Nanobody mutations against a Flavobacteriaceae NAD(P)H-dependent FMN reductase

Starting nanobody (VHH): QVQLQESGGGLVQAGGSLRLSCAVSGITFSKAALYWYRQAPGKQRELVAIILTNGFIDYADSAKGRFTISRDNTKNTVYLQMDNLKPEDTAVYYCNALLNRVHYWGQGTQVTVSS

Target, an NAD(P)H-dependent FMN reductase from Flavobacteriaceae (possibly one domain of it): MLVFVGSNSSKSINKQLTKAVLKELDITHTFVDLKALDIPLFSEDLEREIKSPEGIVYLKEQIDSFEHIFITTNEHNQNLSAFLKNILDWLSRMELKFLENKKIFILSTSNGKRGALGANESLQKLVERFGCTVFESYAFSSFSENFDTENQQITNKDFLTTIQNKLNIILKS

This is the structural model for those sequences.
């Protein structure tokens, strides 16, 4: 399963949650560090000059190699971060339907009760636009209350069980 | 004309090491992403390693911990150090350079690992 986190923060709670899910559920995965790819801001001028950033070409090749994808997103202004949106914009310039035939798990979290639901729902719409017809989603509410940052583990077992069930649907589909 | 020329392949016993080199000319090497691929007989070509211009490096799971990609921009050369070689590493290894969405391929070098 290909895994990437839609946050560029060094203190990303989405990265912590993603790693904990993969560890606690013993999921075989390939992780791509989107921040380390150093993707420039999309512009038509830059596209004309270089066609696509080298990190976007690499990410597209990784996406093409995997059937199952796990994406975690944070939220800014009830929508995707500019960081994740920019990466998706570049990918769609290469191929609009770049998620066709992919099976995707979408996870979001915040310290609020909504668990970044706005960003989660926005990403659901975007993956459909990009050709995905099989996805599951979960908004992980109240991160600080349901995650132990010292031991790097999920403390709410009902949340973990729900995530496990949704991931099993994706991995078995 | 863009040219990629691999060298350093050959026959090696299991547990041994090889260092592949790929000399690149005809493009601005410092602006290119560099890849190693391999293809065993009857199998699909697979990515082995990548090094981007910003120093980002990644490996296929089968190569992690045993193979090391590096580049020397002063010699326009990319390397693949292969340690603890196994018979399943037997393949033709291809150098590849990416510039402006165009992949440039070398002709490949044979690596054969005997048990």
């Amino acid at each position: 399963m290909l895994v990437f986190v839609g946050s560029n923060s060094s203190k990303s709670i989405n990265k912590q949650l993603t790693k904990a899910v993969l560890k606690e559920l013993d999921i075989t995965h390939t992780f791509v560090d989107l921040k380390a790819l150093d993707i420039p801001l999309f512009s038509e001028d830059l596209e004309r000059e270089i066609k696509s950033p080298e990190g976007i070409v690499y990410l597209k090749e990784q996406i093409d190699s995997f059937e199952h994808i796990f994406i975690t997103t944070n939220e800014h202004n009830q929508n995707l971060s500019a960081f994740l949106k920019n990466i998706l914009d570049w990918l769609s310039r290469m191929e609009l339907k770049f998620l066709e035939n992919k099976k995707i798990f979408i996870l979001s979290t915040s310290n609020g009760k909504r668990g970044a639901l706005g960003a989660n729902e926005s990403l659901q719409k975007l993956v459909e636009r990009f050709g995905c017809t099989v996805f599951e989603s979960y908004a992980f509410s109240s991160f600080s209350e349901n995650f132990d940052t010292e031991n790097q583990q999920i403390t709410n077992k009902d949340f973990l069980t729900t995530i496990q069930n949704k991931l099993n649907i994706i991995l078995k589909s | 004309q863009v040219q990629l020329q691999e060298s350093g392949g050959g026959l090696v016993q299991a547990g041994g090491s090889l260092r592949l080199s790929c000399a690149v000319s005809g493009i601005t090497f410092s602006k290119a992403a560099l890849y190693w691929y391999r293809q065993a007989p009857g199998k699909q070509r697979e990515l082995v390693a990548i090094i981007l211009t910003n120093g980002f490096i990644d490996y296929a799971d089968s190569a992690k911990g045993r193979f090391t990609i590096s580049r020397d921009n002063t010699k326009n050369t990319v390397y693949l150090q292969m340690d603890n070689l196994k018979p399943e590493d037997t393949a033709v290894y291809y150098c590849n350079a990416l510039l402006n969405r165009v992949h440039y391929w070398g002709q490949g070098t044979q690596v054969t690992v005997s048990s």

All complexes here are computer models, and every binding outcome is predicted from them rather than measured. Numbering runs sequentially along each chain, not by an antibody scheme.

The starting design sits on a mostly helical patch. In CDR1, Ala33 rests on target Glu54 and Tyr35 hydrogen-bonds to target Glu61. In CDR2, Leu52 and Thr53 also meet target Glu54, with Thr53 supplying hydrogen bonds, while Asn54 bonds to the backbone of target Ala36. Binder Ile50, Phe56 and Asp58 gather around target Tyr58. In CDR3, Leu98 touches target Val57, Arg101 lies across target Lys51, Ser52 and Met94, and His103 hydrogen-bonds to target Glu61.

Each candidate is made from the working design, the best so far, and compared with it.

1. F56L is worth a look, because it is predicted to impair binding severely. In CDR2, Phe56 covers target Ala36, Leu37 and Tyr58, and with leucine there the model finds no reliable placement for the binder. Leucine is still hydrophobic, so the patch probably needs the breadth of a flat ring. Phe56 stays.

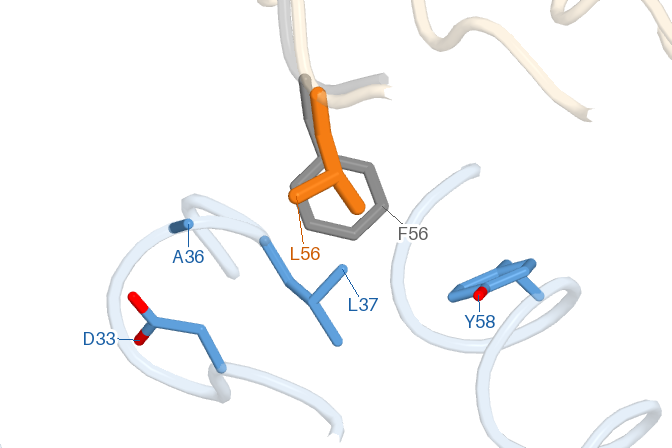
F56L near target Ala36, Leu37 and Tyr58, with the old side chain gray, the new one orange and target residues blue. Dashes in these pictures mark polar contacts in a single prediction; the text goes by what most predictions agree on, which may be fewer bonds.

2. Following Y35F, the target is expected to be bound far more weakly than by the working design. Removing the hydroxyl from this CDR1 ring ends its hydrogen bond to target Glu61, and Phe35 only grazes target Tyr58 and Glu61. A new bond from binder Arg101 to target Ser52 does not compensate. The carboxylate appears to need its donor, so Tyr35 is kept.

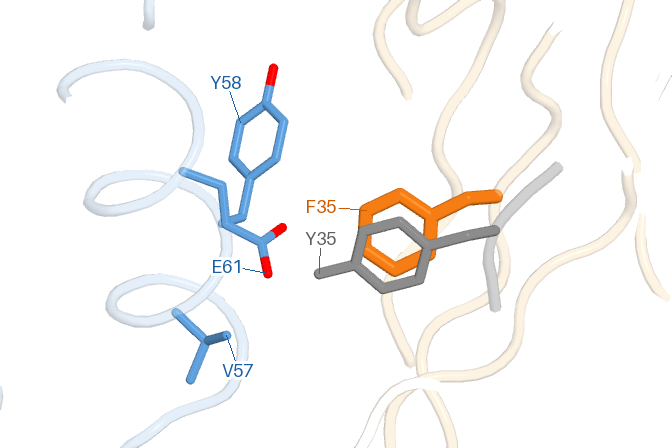
Y35F beside target Val57, Tyr58 and Glu61.

3. With L52V+R101V, the binder's predicted hold on the target loosens sharply. Leu52 in CDR2 lies against target Glu54, and Arg101 in CDR3 spans target Lys51, Ser52 and Met94. The double mutant has no dependable docking. Valine may be too short at either site, but the effects cannot be separated, and neither mutation is kept.

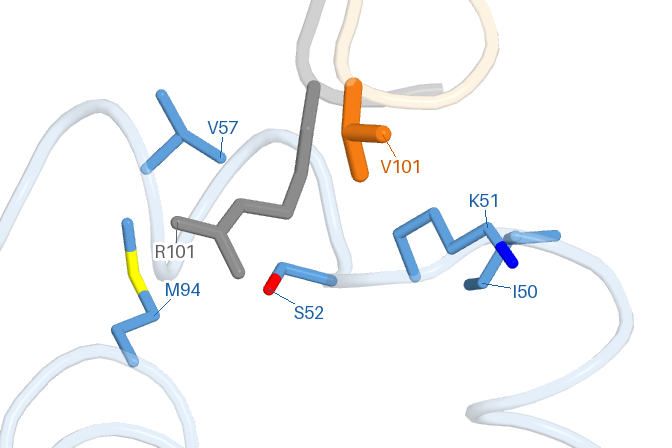
R101V near target Lys51, Ser52 and Met94, with the variant laid onto the earlier design's pose.

4. F56L+R101K is predicted to impair binding heavily and is dropped. The ring over target Ala36, Leu37 and Tyr58 is gone again, lysine replaces the arginine beside target Met94, and the modeled placement is uncertain. F56L does this much alone, so the candidate says little about lysine at binder position 101.

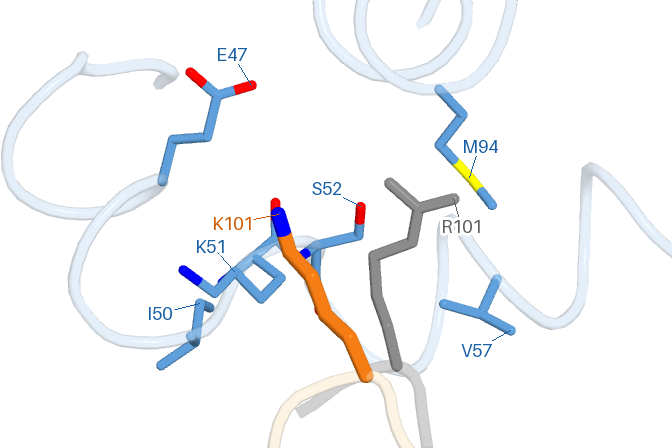
R101K near target Lys51, Ser52 and Met94, shown with the variant superposed on the earlier pose.

5. Following N54H+H103T, the target should be bound much less well, according to the model. The mutations replace hydrogen-bonding residues in separate loops: Asn54 in CDR2, which meets the backbone of target Ala36, and His103 in CDR3, which meets target Glu61. No trustworthy pose emerges. Threonine may fall short of the glutamate, though either mutation could be responsible. The working design stands.

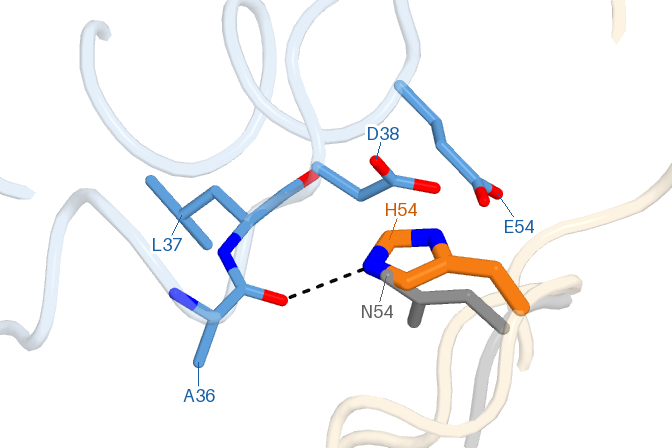
N54H beside target Ala36, Leu37 and Asp38.

6. With F56S, the computed hold is far looser, and the mutation is discarded. Small, polar serine offers little to replace the ring's contact with target Ala36, Leu37 and Tyr58, and the binder again lacks a well-defined pose. Together with the leucine result, this points to a need for aromatic bulk here.

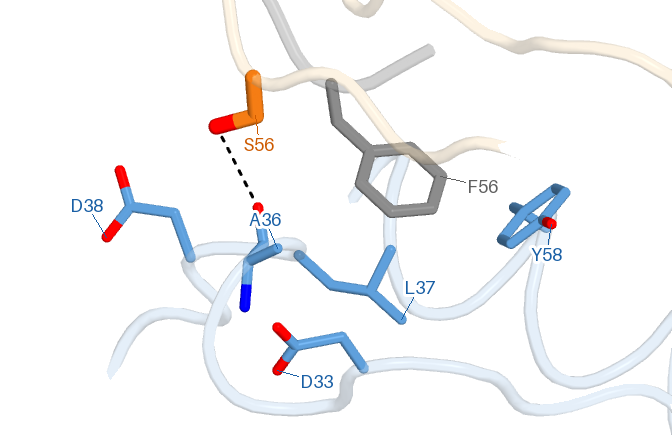
F56S near target Ala36, Leu37 and Tyr58.

7. N54R+F56Y deserves a look, because it is predicted to improve binding. Binder position 54 trades its bond to the target Ala36 backbone for packing and a salt bridge with Asp38, in a target loop. Tyr56 preserves the aromatic contact with target Ala36, Leu37 and Tyr58. The charge pair is a plausible source of the gain, although neither mutation is tested alone. This becomes the working design.

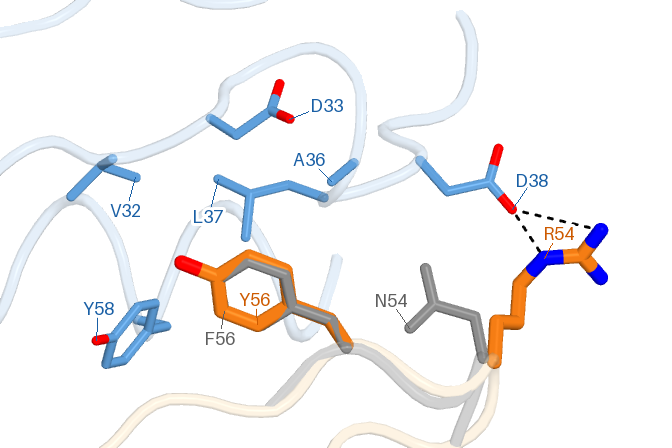
N54R+F56Y with target Ala36, Leu37, Asp38 and Tyr58.

8. Following A32V+L52I, the target is predicted to be bound less well. Binder position 32, in CDR1, only brushes target Glu54 with either side chain. Ile52 exchanges leucine's packing on that glutamate for glancing contacts with target Leu37, Glu54, Gly55 and Tyr58. Binder Thr53 loses its hydrogen bonds to target Glu54, and Tyr35 its packing on target Glu61.

   Binder Leu98 gains contact with target Glu54 and Arg101 bonds to target Ser52, but these do not make up the difference. Branching close to the backbone may shift the loops. Both mutations are dropped.

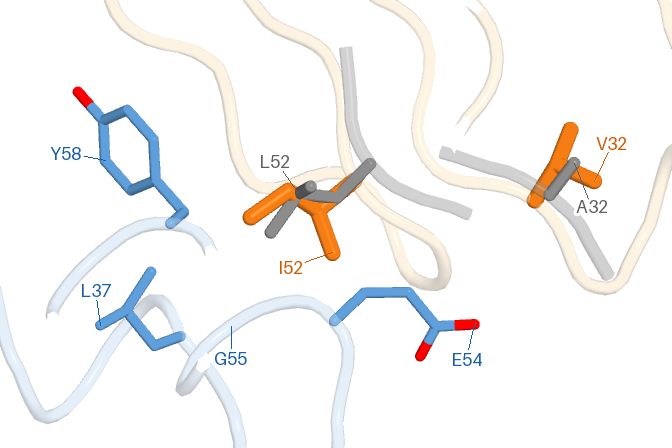
A32V+L52I near target Leu37, Glu54, Gly55 and Tyr58.

9. With N100R, the modeled hold tightens. Asn100 in CDR3 rests on target Ile50. Arginine keeps that contact, extends along target Lys51 and hydrogen-bonds to the backbone of target Glu49. Its reach and donor groups seem to outweigh the nearby positive charge of that lysine. N100R joins the working design.

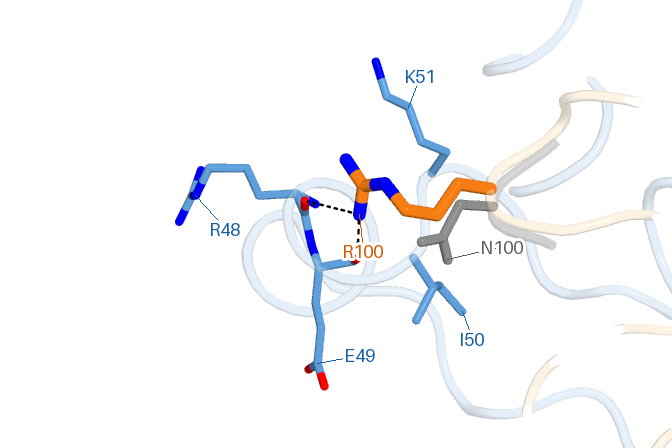
N100R beside target Glu49, Ile50 and Lys51.

10. I50M is predicted to impair binding greatly. Methionine at this CDR2 position still contacts target Tyr58, as isoleucine does, but its neighbors suffer. Binder Tyr56 loses contact with that ring, binder Asp58 loses its hydrogen bond to it, and Tyr35 loses its bond to target Glu61. Only a bond from Arg101 to target Ser52 is gained. The longer, flexible chain probably unsettles the cluster, so the binder keeps Ile50.

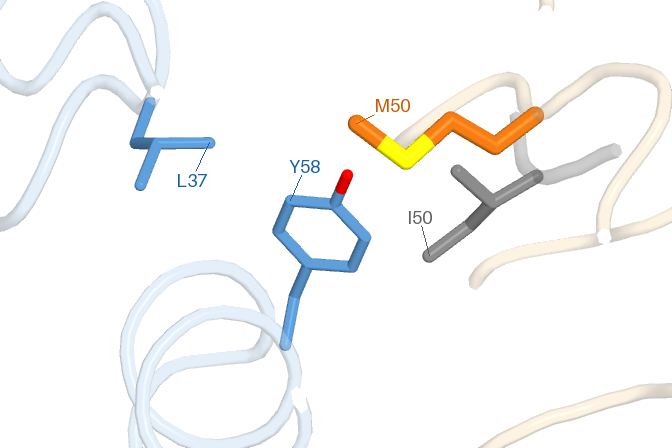
I50M near target Leu37 and Tyr58.

11. Following R101L+H103K, binding is expected to be far weaker. In CDR3, Leu101 retains arginine's contacts with target Lys51 and Ser52 but misses target Met94. Lys103 turns histidine's hydrogen bond with target Glu61 into a salt bridge. The contacts do not readily explain so large a loss, and a new charge pair evidently guarantees nothing. Neither mutation is carried forward.

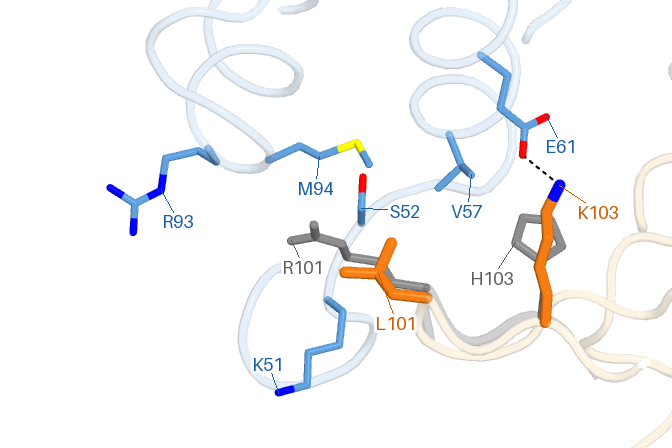
R101L+H103K with target Lys51, Ser52, Glu61 and Met94.

12. With T53S+R54H, the predicted hold becomes tighter, and both CDR2 mutations enter the working design. Ser53 gives up threonine's packing on target Glu54 but keeps the backbone and side-chain hydrogen bonds, and binder Ala33 gains a backbone bond to the same glutamate. His54 forgoes the salt bridge, lying against target Leu37 and Asp38 and bonding to the Leu37 backbone.

    Smaller side chains may let the loop settle closer, though the credit cannot be divided. Histidine also appears in candidate 5, which suggests that the loss there comes from H103T or from the different surrounding residues.

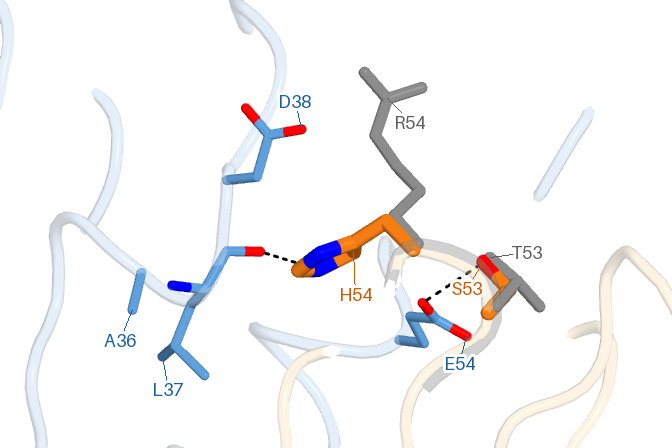
T53S+R54H beside target Leu37, Asp38 and Glu54.

13. Y56S merits a look, because the model predicts that it impairs binding. The ring's packing on target Ala36, Leu37 and Tyr58 gives way to a hydrogen bond with the Ala36 backbone, while binder Leu52 picks up contact with target Leu37. The penalty is milder than for serine in the starting design, but a polar contact still seems a poor substitute for the ring. Tyr56 stays.

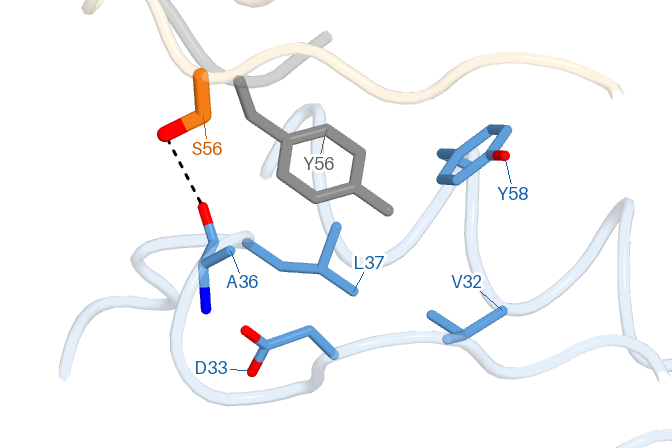
Y56S near target Ala36, Leu37 and Tyr58.

14. Following L52N+L98W, the target is predicted to be bound much more weakly. Leu52 in CDR2 and Leu98 in CDR3 lean on target Glu54 and Val57 respectively, and the candidate has no convincing pose. Asparagine removes nonpolar surface and tryptophan may crowd the helix, so either could be at fault. Both leucines remain.

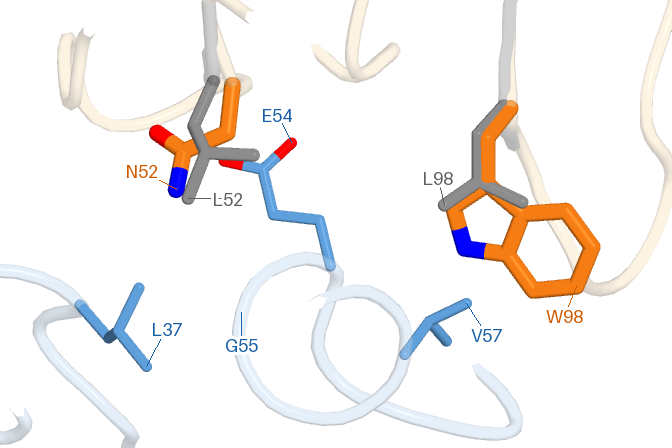
L52N+L98W near target Glu54 and Val57, with the variant overlaid on the earlier pose.

15. With Y35G+D58Q, the computed hold loosens, and the pair is set aside. Gly35 makes no lasting contact where tyrosine bonds to and rests on target Glu61. In CDR2, Gln58 touches target Tyr58 without aspartate's hydrogen bond, and binder Tyr56 slips off that ring. The lost bonds probably matter, although the contacts do not explain why this costs less than Y35F does in the starting design.

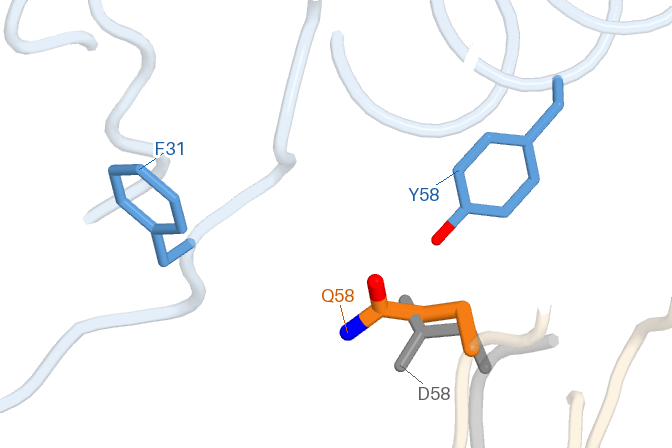
D58Q beside target Phe31 and Tyr58.

16. L52T+D58K is predicted to impair binding drastically and is not kept. Threonine shortens the CDR2 side chain lying on target Glu54, while lysine reverses the charge of the residue bonded to target Tyr58 and cannot accept a hydrogen bond as aspartate can. The model settles on no clear placement, and the two effects cannot be told apart.

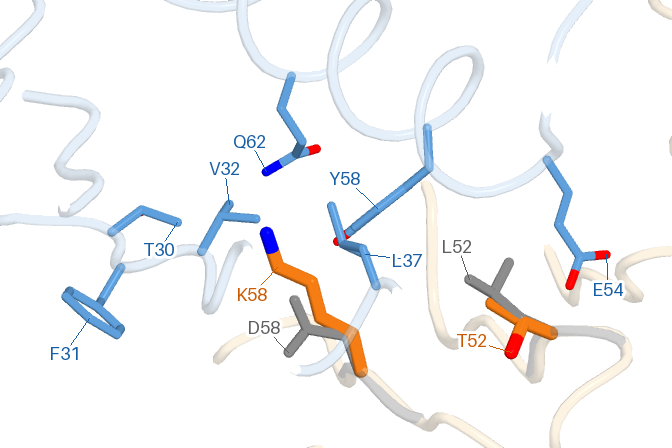
L52T+D58K near target Glu54 and Tyr58, with the variant placed on the earlier pose.

17. Following H54W+R100K, predicted binding falls far below that of the working design. Trp54 still contacts target Leu37 and Asp38 but lacks histidine's bond to the target backbone. Lys100 merely skims target Glu49, Ile50 and Lys51, losing arginine's bond to the Glu49 backbone. Binder Tyr56 also leaves target Tyr58. Retaining a ring and a charge seems insufficient without the hydrogen bonds, and both mutations are dropped.

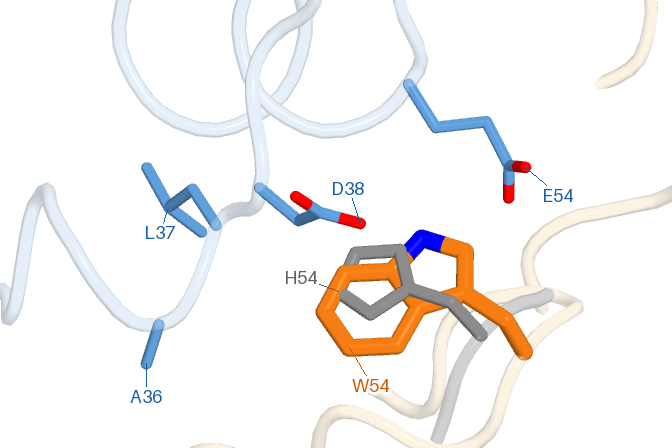
H54W beside target Ala36, Leu37 and Asp38.

18. With R101F, the modeled hold loosens greatly. Phenylalanine keeps contact with target Lys51 and Met94 and exchanges target Ser52 for Val57. Elsewhere, binder Ala33 loses its backbone bond to target Glu54, and Arg100 moves away from target Lys51. Arginine's long, flexible, polar-tipped chain may help seat the whole binder. Arg101 stays.

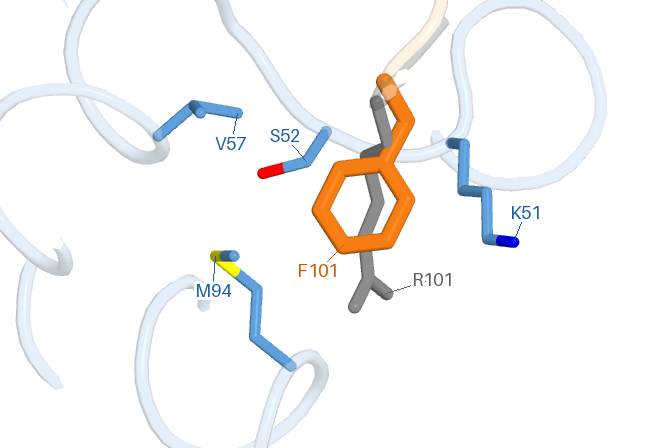
R101F with target Lys51, Ser52, Val57 and Met94.

The best design overall is candidate 12, which carries T53S+N54H+F56Y+N100R relative to the start. It is predicted to bind far better than the starting design, and its interface is modeled with confidence.

Final sequence: QVQLQESGGGLVQAGGSLRLSCAVSGITFSKAALYWYRQAPGKQRELVAIILSHGYIDYADSAKGRFTISRDNTKNTVYLQMDNLKPEDTAVYYCNALLRRVHYWGQGTQVTVSS

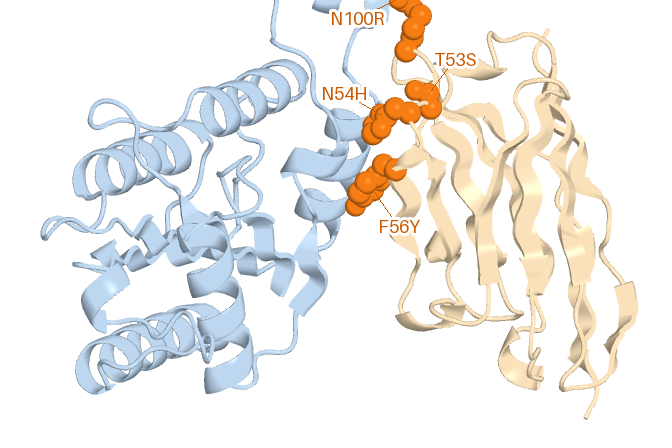
The whole final complex, with the target pale blue, the binder pale orange and side chains that differ from the start as orange spheres.

The predictions favor a binder that covers target Ala36, Leu37 and Tyr58 with an aromatic ring at position 56, supported by binder Ile50 and a hydrogen-bonding Asp58. They also favor polar partners for the target's helix glutamates: binder Ser53 and the Ala33 backbone for Glu54, and binder Tyr35 and His103 for Glu61. At the edges, the preferred residues bond to the target backbone, binder His54 to Leu37 and binder Arg100 to Glu49. Binder Arg101 is favored across target Lys51, Ser52 and Met94.

The clearest things to avoid in the binder, by these predictions, are leucine or serine at 56, loss of the Tyr35 hydroxyl, methionine at 50 and phenylalanine at 101. Binder Leu52, Asp58, Leu98 and His103 also look best left alone, although each is only ever mutated alongside another residue.